The target is the DUF2642 domain-containing protein from Bacillota, possibly one domain of a longer chain.

Target sequence: MPWQEKIRFLIGQPVGISLTNGQGTSGVLCGTSDRKVLVIEYMYQDQFAMKQYDFYMIQDINGFPPCHNQQPLY

The binder is a nanobody, a single antibody domain that reaches its target mainly through three loops, CDR1, CDR2 and CDR3. Residues are numbered sequentially along each chain as shown.

Starting design: EVQLVESGGGLVQPGGSLRLSCAASGYDFSRNANGWYRQAPGKGREFVAAIFGDGDTYYADSVKGRFTISRDNSKNTVYLQMNSLRAEDTAVYYCAAYIARRGLVAYWGQGTQVTVSS

Predicted structure:
């Protein structure tokens, strides 16, 4: 899966994830465990969740436009 | 504006313990989430632990049962208690803040070195 090679460069970074069912999600990539990708996602009302996506559910993973964690994009 | 300052790293023998601290400022600490990552020489960055505002915690398999993440909202500080340390835990440890503004963004500290050696 071509996106698997990108993971180690995206750990701890905001990512967009396209799923094979045509849906998308976004969050901060934590890594992989037991053939699942782990992502911290913001839900609502100040609630966060660790989401897990099986490898087969993932079409692609992409970083957002380049920026430093301490400086916003223009 | 957002600042994260790690401390508590050092040299420790295998089987020993260390507690890392991360002083946070510049955001609403209690309404956001925090975590720890580490990076060993020649290796990629690795997730260690996360703690959410509701108190839920998550740990990487490699540290589960040995490390404990916690936070003190009155001090705007997140902690990582590391017990039963192994040589494989040698790394620079980075504090992270997960802040939801216009999307979820992660902020990083400068890191603190932990060296486990006999």

Every structure and every binding outcome here is computed by a model; nothing is measured.

The starting design sits on a largely nonpolar patch built from the target's strands, with a few loop residues around it. In CDR1, Arg31 forms a salt bridge with the target's Asp46, and Ala33 lies against the target's Phe48. In CDR2, Phe52 covers the target's Ile40, Phe48, Ala49 and Met50, while Tyr58 also reaches Met50. In CDR3, Tyr98 rests on the target's Val28 and Ile40, Ala100 meets its Tyr42, Ala106 touches its Val28, and Leu104 spans Gly27, Val28, Ile40, Glu41 and Phe48. The framework helps too: Tyr37, Arg45 and Trp108 sit near the target's Ile11 and Gly12, Phe47 lies against its Cys30 and Met50, and Asp61 hydrogen-bonds to its Ser33. This is the first working design.

## Mutant 1

Here p.Tyr58Thr/p.Leu104Phe/p.Val105Ile is predicted to lower binding sharply. The working design stays as it was. Tyr58 in CDR2 lies against the target's Met50, and Leu104 in CDR3 covers a broad nonpolar stretch around the target's Val28 and Phe48. Neighbouring Val105 has no lasting contact. The model finds no reliable placement for the mutant, so its new contacts can't be read. Thr58 is much smaller than tyrosine and has no ring, which may cost cover over Met50, but the three mutations can't be separated.

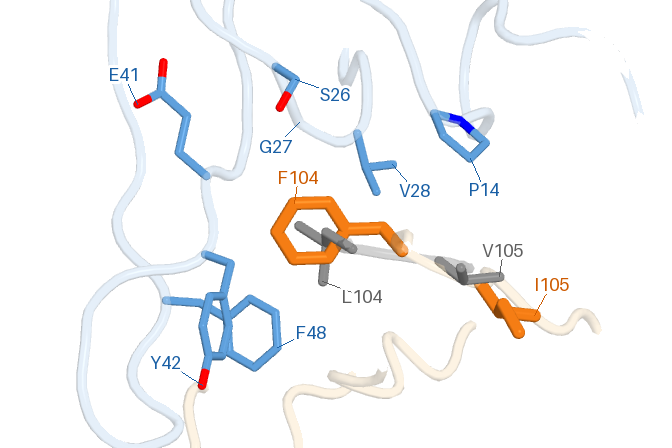
Close-up of p.Leu104Phe and p.Val105Ile, with the old side chains in gray, the new ones in orange, and target residues including Val28, Tyr42 and Phe48 in blue. Each close-up shows one of several predicted models, with close polar atoms joined by dashes; the text goes by what most predictions agree on, which may be fewer bonds.

## Mutant 2

Predicted binding of the target by this binder after p.Ala100Tyr/p.Val105Ser improves. The mutant becomes the working design. Both positions are in CDR3. Ala100 already meets the target's Tyr42, and Tyr100 keeps that partner with a far larger, aromatic side chain. Ser105 merely grazes the target's Pro14, where Val105 had no lasting contact. Leu104 gives up its contact with the target's Ile40. The larger surface at position 100 probably helps, though the pair was made together and neither mutation can claim the gain.

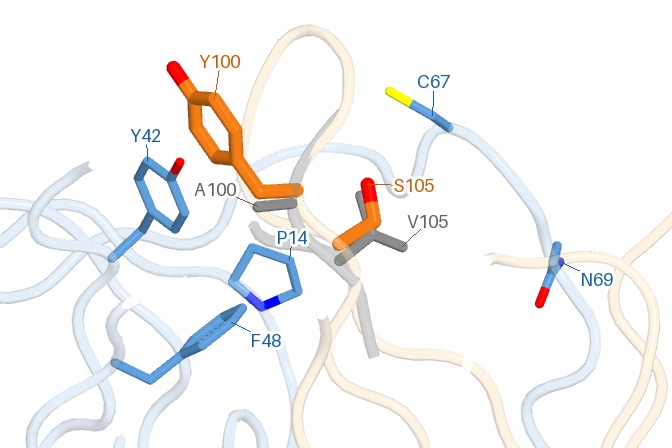
Close-up of p.Ala100Tyr and p.Val105Ser, with target residues including Pro14, Tyr42 and Phe48.

## Mutant 3

By the model's reckoning, the p.Ala33His/p.Tyr107Asn variant is a weaker binder than the working design, which is kept. In CDR1, Ala33 lies against the target's Phe48; His33 holds that contact and adds the target's Ile40. Position 107, in CDR3, has no lasting contact before or after. Elsewhere, Arg31 no longer lies against the target's Asp46, and Phe47 leaves its Met50. The bulkier histidine may disturb these neighbours, but p.Tyr107Asn could contribute as well.

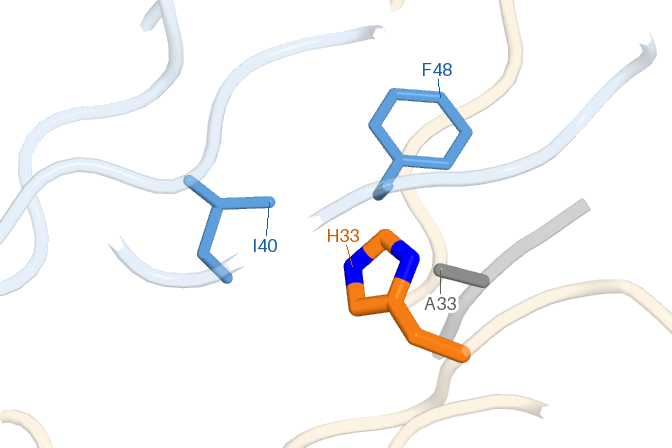
Close-up of p.Ala33His, with the target's Ile40 and Phe48.

## Mutant 4

Here p.Gly53Thr is predicted to raise binding. The mutant becomes the working design. Gly53, in CDR2, has no side chain and no lasting contact. Thr53 forms a hydrogen bond to the backbone of the target's Asp46 and also rests on its Phe48. In CDR3, Leu104 regains the target's Ile40 and Glu41. As this is a single mutation, the gain belongs to it. Threonine likely suits the spot because it is small and carries both a hydroxyl and a methyl group.

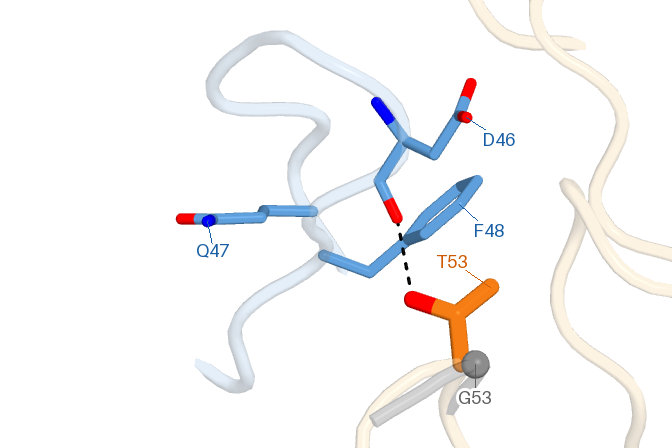
Close-up of p.Gly53Thr, with the target's Asp46, Gln47 and Phe48.

## Mutant 5

Predicted binding of the target by this binder after p.Tyr58His/p.Tyr100Phe/p.Ala106Glu deteriorates sharply. The working design is retained. The three original residues lie against the target's Met50, Tyr42 and Val28, respectively. None of the replacements has a placement the model trusts. Tyr100Phe is the mildest change, since it keeps the ring and loses only the hydroxyl. Glu106 is the likeliest problem, because it would bring a negative charge to nonpolar Val28, but no mutation here is tested alone.

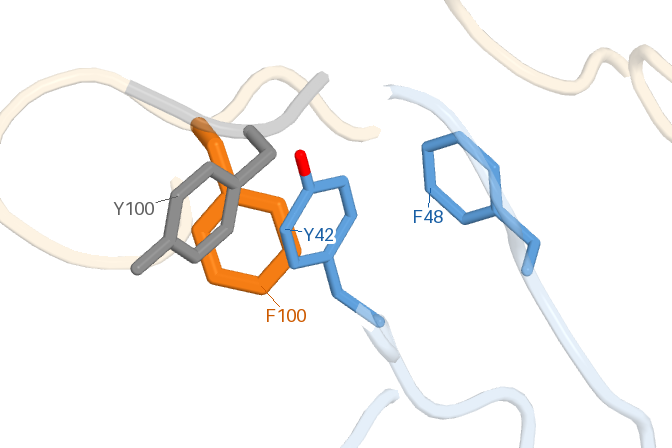
Close-up of p.Tyr100Phe, laid onto the earlier design's pose, with the target's Tyr42 and Phe48.

## Mutant 6

By the model's reckoning, the p.Tyr98Asp/p.Tyr100Ala/p.Leu104Ile variant is a far weaker binder than the working design, which carries on unchanged. All three positions are in CDR3. Tyr98 rests on the target's Val28 and Ile40, Tyr100 on its Tyr42, and Leu104 on the nonpolar stretch between them and on Phe48. The mutant's own pose is too uncertain to read. Asp98 probably hurts, as it replaces a large ring with a short, charged side chain facing nonpolar residues. How much the other two add is unknown.

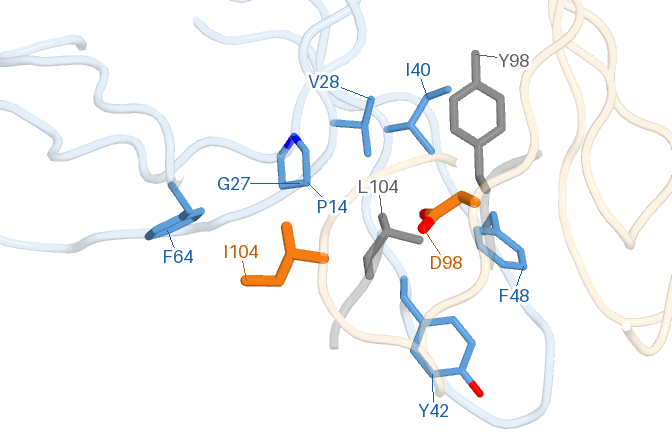
Close-up of p.Leu104Ile and p.Tyr98Asp, laid onto the earlier design's pose, with target residues including Val28, Ile40 and Phe48.

## Mutant 7

Here p.Ala50Leu/p.Phe52Ile/p.Tyr58His is predicted to lower binding sharply. The working design stands. All three positions are in CDR2, and this time the contacts can be read. Leu50 rests on the target's Ile40 and Met50, where Ala50 only brushed Ile40. Ile52 keeps the target's Phe48 but loses Ile40, Ala49 and Met50. His58 still reaches Met50. The smaller Ile52 leaves much less nonpolar contact than phenylalanine, a plausible part of the loss, though the mutations remain entangled.

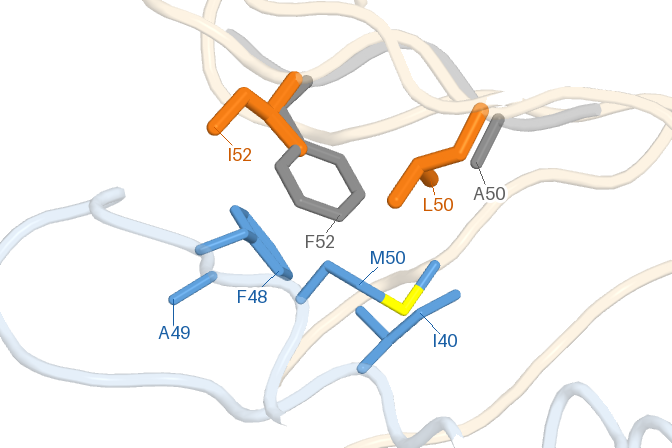
Close-up of p.Phe52Ile and p.Ala50Leu, with the target's Ile40, Phe48, Ala49 and Met50.

## Mutant 8

Predicted binding of the target by this binder after p.Asn32Gln/p.Ala106His deteriorates sharply. The working design is unchanged. In CDR1, Gln32 makes the same faint contact with the target's Phe48 as Asn32 did. In CDR3, His106 keeps the target's Val28, rests on its Gly12 and hydrogen-bonds to that residue's backbone. Tyr98 gains Phe48, while Leu104 loses Ile40 and Glu41. With gains on one side and losses on the other, the contacts don't account for so large a drop, nor show which mutation causes it.

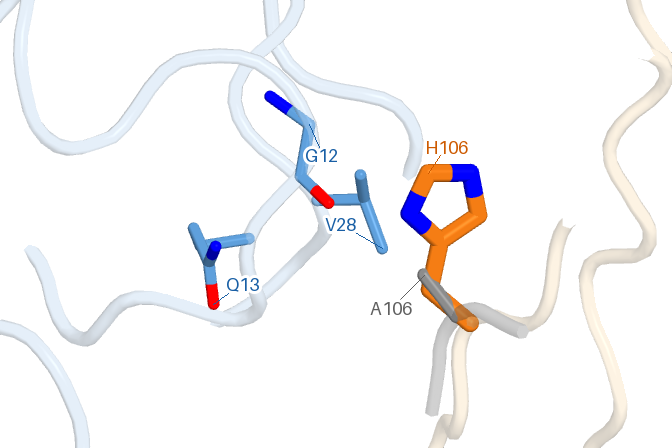
Close-up of p.Ala106His, with the target's Gly12, Gln13 and Val28.

## Mutant 9

By the model's reckoning, the p.Ala50Arg variant is a far weaker binder than the working design, which is kept. Ala50, in CDR2, just brushes the target's Ile40. The model can't place Arg50 with any assurance, so no new contact can be described. The mutation stands alone, so the predicted loss is its own. The likely reason is size and charge: a long, positively charged side chain replaces a methyl group beside nonpolar residues.

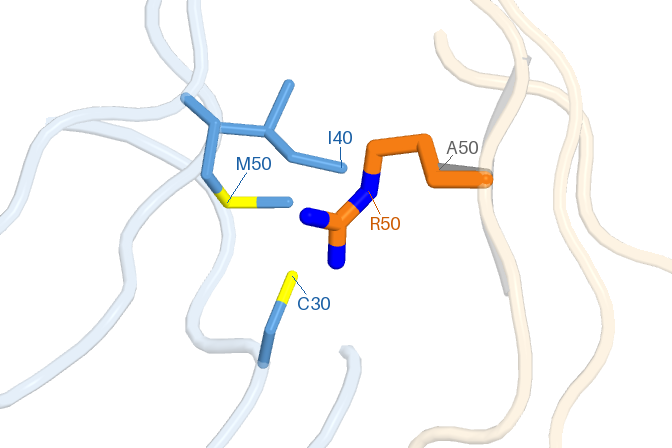
Close-up of p.Ala50Arg, laid onto the earlier design's pose, with the target's Cys30, Ile40 and Met50.

## Mutant 10

Here p.Arg31Lys/p.Asn32Asp/p.Tyr98Gln is predicted to lower binding sharply. The working design remains in place. Arg31 pairs with the target's Asp46, Asn32 lightly meets its Phe48, and Tyr98 covers its Val28 and Ile40. The new arrangement is not dependable enough to interpret. Lys31 at least keeps the positive charge facing Asp46. Gln98 gives up the aromatic ring over a nonpolar pair, which is a reasonable suspect, but Asp32 also adds a negative charge and can't be excluded.

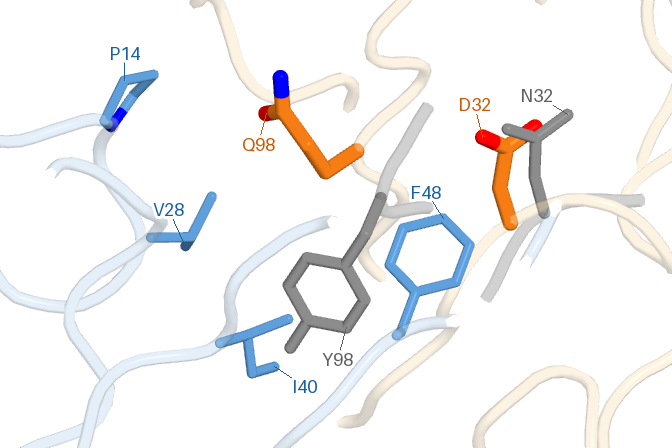
Close-up of p.Tyr98Gln and p.Asn32Asp, laid onto the earlier design's pose, with target residues including Val28, Ile40 and Phe48.

## Mutant 11

Predicted binding of the target by this binder after p.Arg31Gln/p.Ala50Gly deteriorates sharply. The working design holds its place. Arg31 in CDR1 forms the salt bridge with the target's Asp46, and Ala50 in CDR2 lightly meets its Ile40. The mutant has no trustworthy pose. Gln31 is neutral, so it can't form that salt bridge, which probably matters. Gly50 removes only a methyl group, but its share of the loss is not isolated.

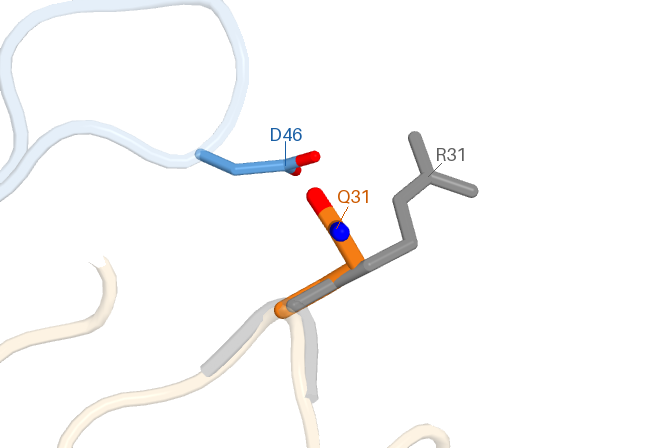
Close-up of p.Arg31Gln, laid onto the earlier design's pose, with the target's Asp46.

## Mutant 12

By the model's reckoning, the p.Phe52Leu variant is about as good a binder as the working design, which is not replaced. In CDR2, Phe52 lies against the target's Ile40, Phe48, Ala49 and Met50. Leu52 keeps all of these except Met50. Both side chains are nonpolar and reasonably large, which probably explains why the exchange is tolerated. An aromatic ring doesn't seem essential here.

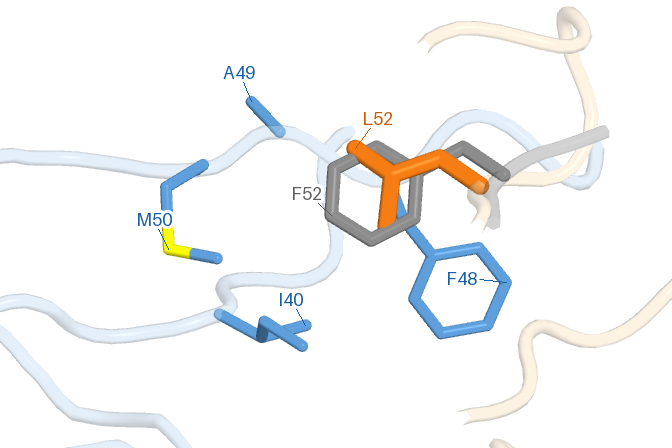
Close-up of p.Phe52Leu, with the target's Ile40, Phe48, Ala49 and Met50.

## Mutant 13

Here p.Arg31Pro/p.Tyr58Asn/p.Tyr98Lys is predicted to lower binding sharply. The working design continues. The original residues serve three different spots: Arg31 the target's Asp46, Tyr58 its Met50, and Tyr98 its Val28 and Ile40. No firm pose emerges for the mutant. Each mutation removes something that looks useful, namely a positive charge at 31 and an aromatic ring at 58 and at 98. The combined loss is unsurprising, but it can't be divided among them.

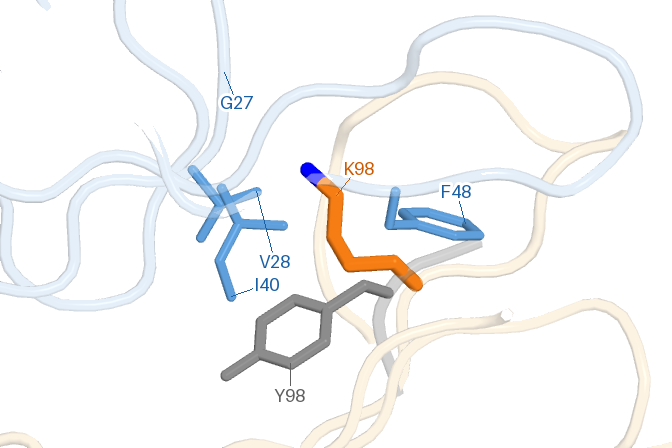
Close-up of p.Tyr98Lys, laid onto the earlier design's pose, with the target's Gly27, Val28, Ile40 and Phe48.

## Mutant 14

Predicted binding of the target by this binder after p.Phe52Leu/p.Ala106Val improves. The mutant becomes the working design. Leu52 again covers the target's Ile40, Phe48 and Ala49 without Met50. In CDR3, Val106 keeps the target's Val28 and adds its Pro14, while Leu104 loses Ile40 and Glu41. On this same background p.Phe52Leu alone changes little, so the gain appears to depend on Val106. Its slightly larger nonpolar side chain suits nonpolar neighbours.

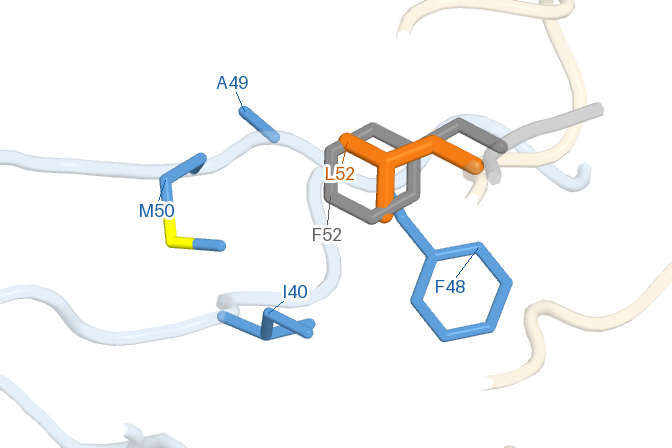
Close-up of p.Phe52Leu, with the target's Ile40, Phe48, Ala49 and Met50.

## Mutant 15

By the model's reckoning, the p.Arg31Lys/p.Asn32Ala/p.Gly103Arg variant is a stronger binder than the working design, and it takes over that role. In CDR1, Lys31 still lies against the target's Asp46, though the salt bridge is no longer seen. Ala32 keeps the faint contact with the target's Phe48. In CDR3, position 103 has no lasting contact either as glycine or as arginine. The contacts therefore don't explain the gain, and it can't be assigned to any one mutation.

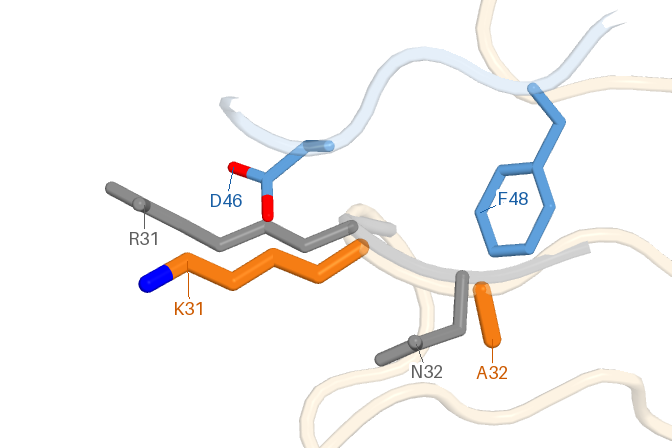
Close-up of p.Arg31Lys and p.Asn32Ala, with the target's Asp46 and Phe48.

## Mutant 16

Here p.Tyr98Trp is predicted to lower binding sharply. The working design stays. Trp98, in CDR3, touches the same target residues as Tyr98, Val28 and Ile40. The damage shows elsewhere: Arg45 loses its hydrogen bond to the backbone of the target's Ile11, and Val106 leaves the target's Val28. This single mutation carries the whole predicted loss. Tryptophan is larger than tyrosine, and its bulk may push neighbouring parts of the binder out of place.

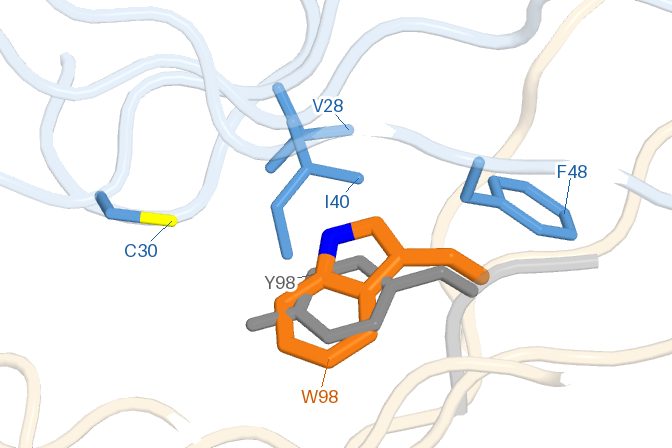
Close-up of p.Tyr98Trp, with the target's Val28, Cys30, Ile40 and Phe48.

## Mutant 17

Predicted binding of the target by this binder after p.Lys31Val/p.Tyr58Ser/p.Tyr98Trp deteriorates sharply. The working design is kept. Val31, Ser58 and Trp98 all touch the same target residues as their predecessors: Asp46, Met50, and the Val28 and Ile40 pair. Leu104 gains the target's Phe48, but Arg45 again loses its hydrogen bond to the backbone of Ile11. Since p.Tyr98Trp alone is already predicted to be very costly, it may account for much of this. The effects of Val31 and Ser58 stay hidden.

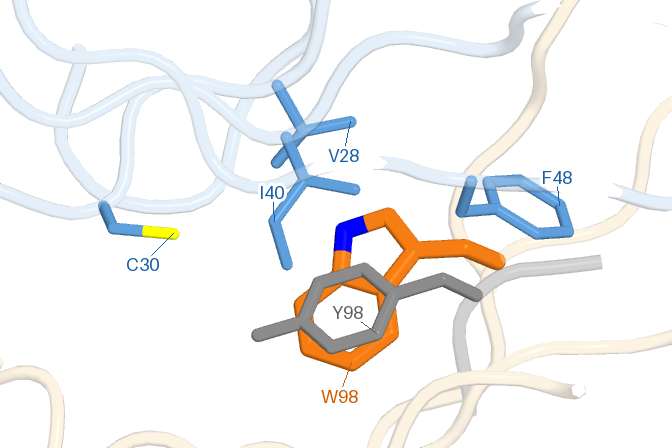
Close-up of p.Tyr98Trp, with the target's Val28, Cys30, Ile40 and Phe48.

## Mutant 18

By the model's reckoning, the p.Leu104Glu variant is a weaker binder than the working design, which is not replaced. Leu104, in CDR3, rests on the target's Gly27 and Val28. Glu104 keeps Gly27, loses Val28, and gains the target's Tyr42 along with hydrogen bonds to Ser26 and to the backbone of Tyr42. Lys31 even forms a salt bridge with the target's Asp46. These polar gains don't rescue the prediction, perhaps because a charged side chain pays a price for leaving water at a mostly nonpolar site.

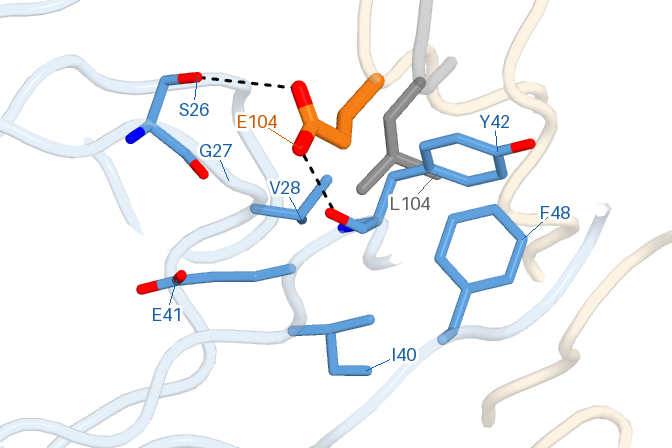
Close-up of p.Leu104Glu, with target residues including Ser26, Val28, Tyr42 and Phe48.

## The final design

The best design overall is the working design from mutant 15. Relative to the start it carries p.Arg31Lys/p.Asn32Ala/p.Phe52Leu/p.Gly53Thr/p.Ala100Tyr/p.Gly103Arg/p.Val105Ser/p.Ala106Val. It is predicted to bind far better than the starting design, and the model is confident of its interface.

Final design: EVQLVESGGGLVQPGGSLRLSCAASGYDFSKAANGWYRQAPGKGREFVAAILTDGDTYYADSVKGRFTISRDNSKNTVYLQMNSLRAEDTAVYYCAAYIYRRRLSVYWGQGTQVTVSS

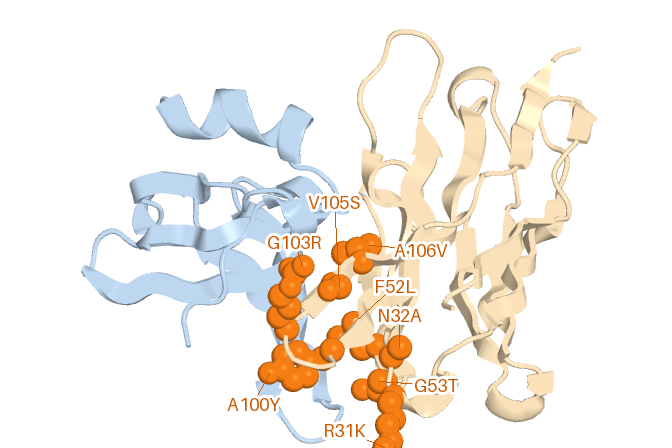
The whole final complex, with the target in pale blue, the binder in pale orange, and the side chains that differ from the start as orange spheres.

## What this target wants from a binder

The predictions favor a nonpolar centre with a few well-placed polar contacts around it. Tyrosine at 98, over the target's Val28 and Ile40, is the clearest requirement. Every replacement tried there accompanies a large predicted loss, and tryptophan causes one alone. Leucine at 104 is also favored: glutamate alone weakens predicted binding, while phenylalanine and isoleucine appear only in poor combinations.

Position 52 wants a sizeable nonpolar side chain, and leucine serves about as well as phenylalanine. Position 50 should stay small. Arginine there is predicted to be very harmful, and neither leucine nor glycine appears in a successful mutant. Threonine at 53 is a clear predicted gain, combining a hydrogen bond to the backbone of the target's Asp46 with contact to Phe48. Valine at 106 looks favorable beside the target's Val28, whereas glutamate and histidine occur only in losing combinations.

Other lessons are less certain. A positive charge at 31 makes sense opposite Asp46, and lysine is acceptable in the final design, but the neutral replacements were never tested alone. Tyrosine at 58 and at 100 seems worth keeping, with the same caution. Alanine at 33 is the safer choice over histidine. The benefit of the changes at 32, 103 and 105 can't be separated from their partners. The framework contacts from Tyr37, Arg45, Phe47, Asp61 and Trp108 were never varied, so their importance is only inferred from the modelled interface.

Above all, the predictions advise against putting charge or excess bulk into the nonpolar centre, and against judging a mutation by new contacts alone.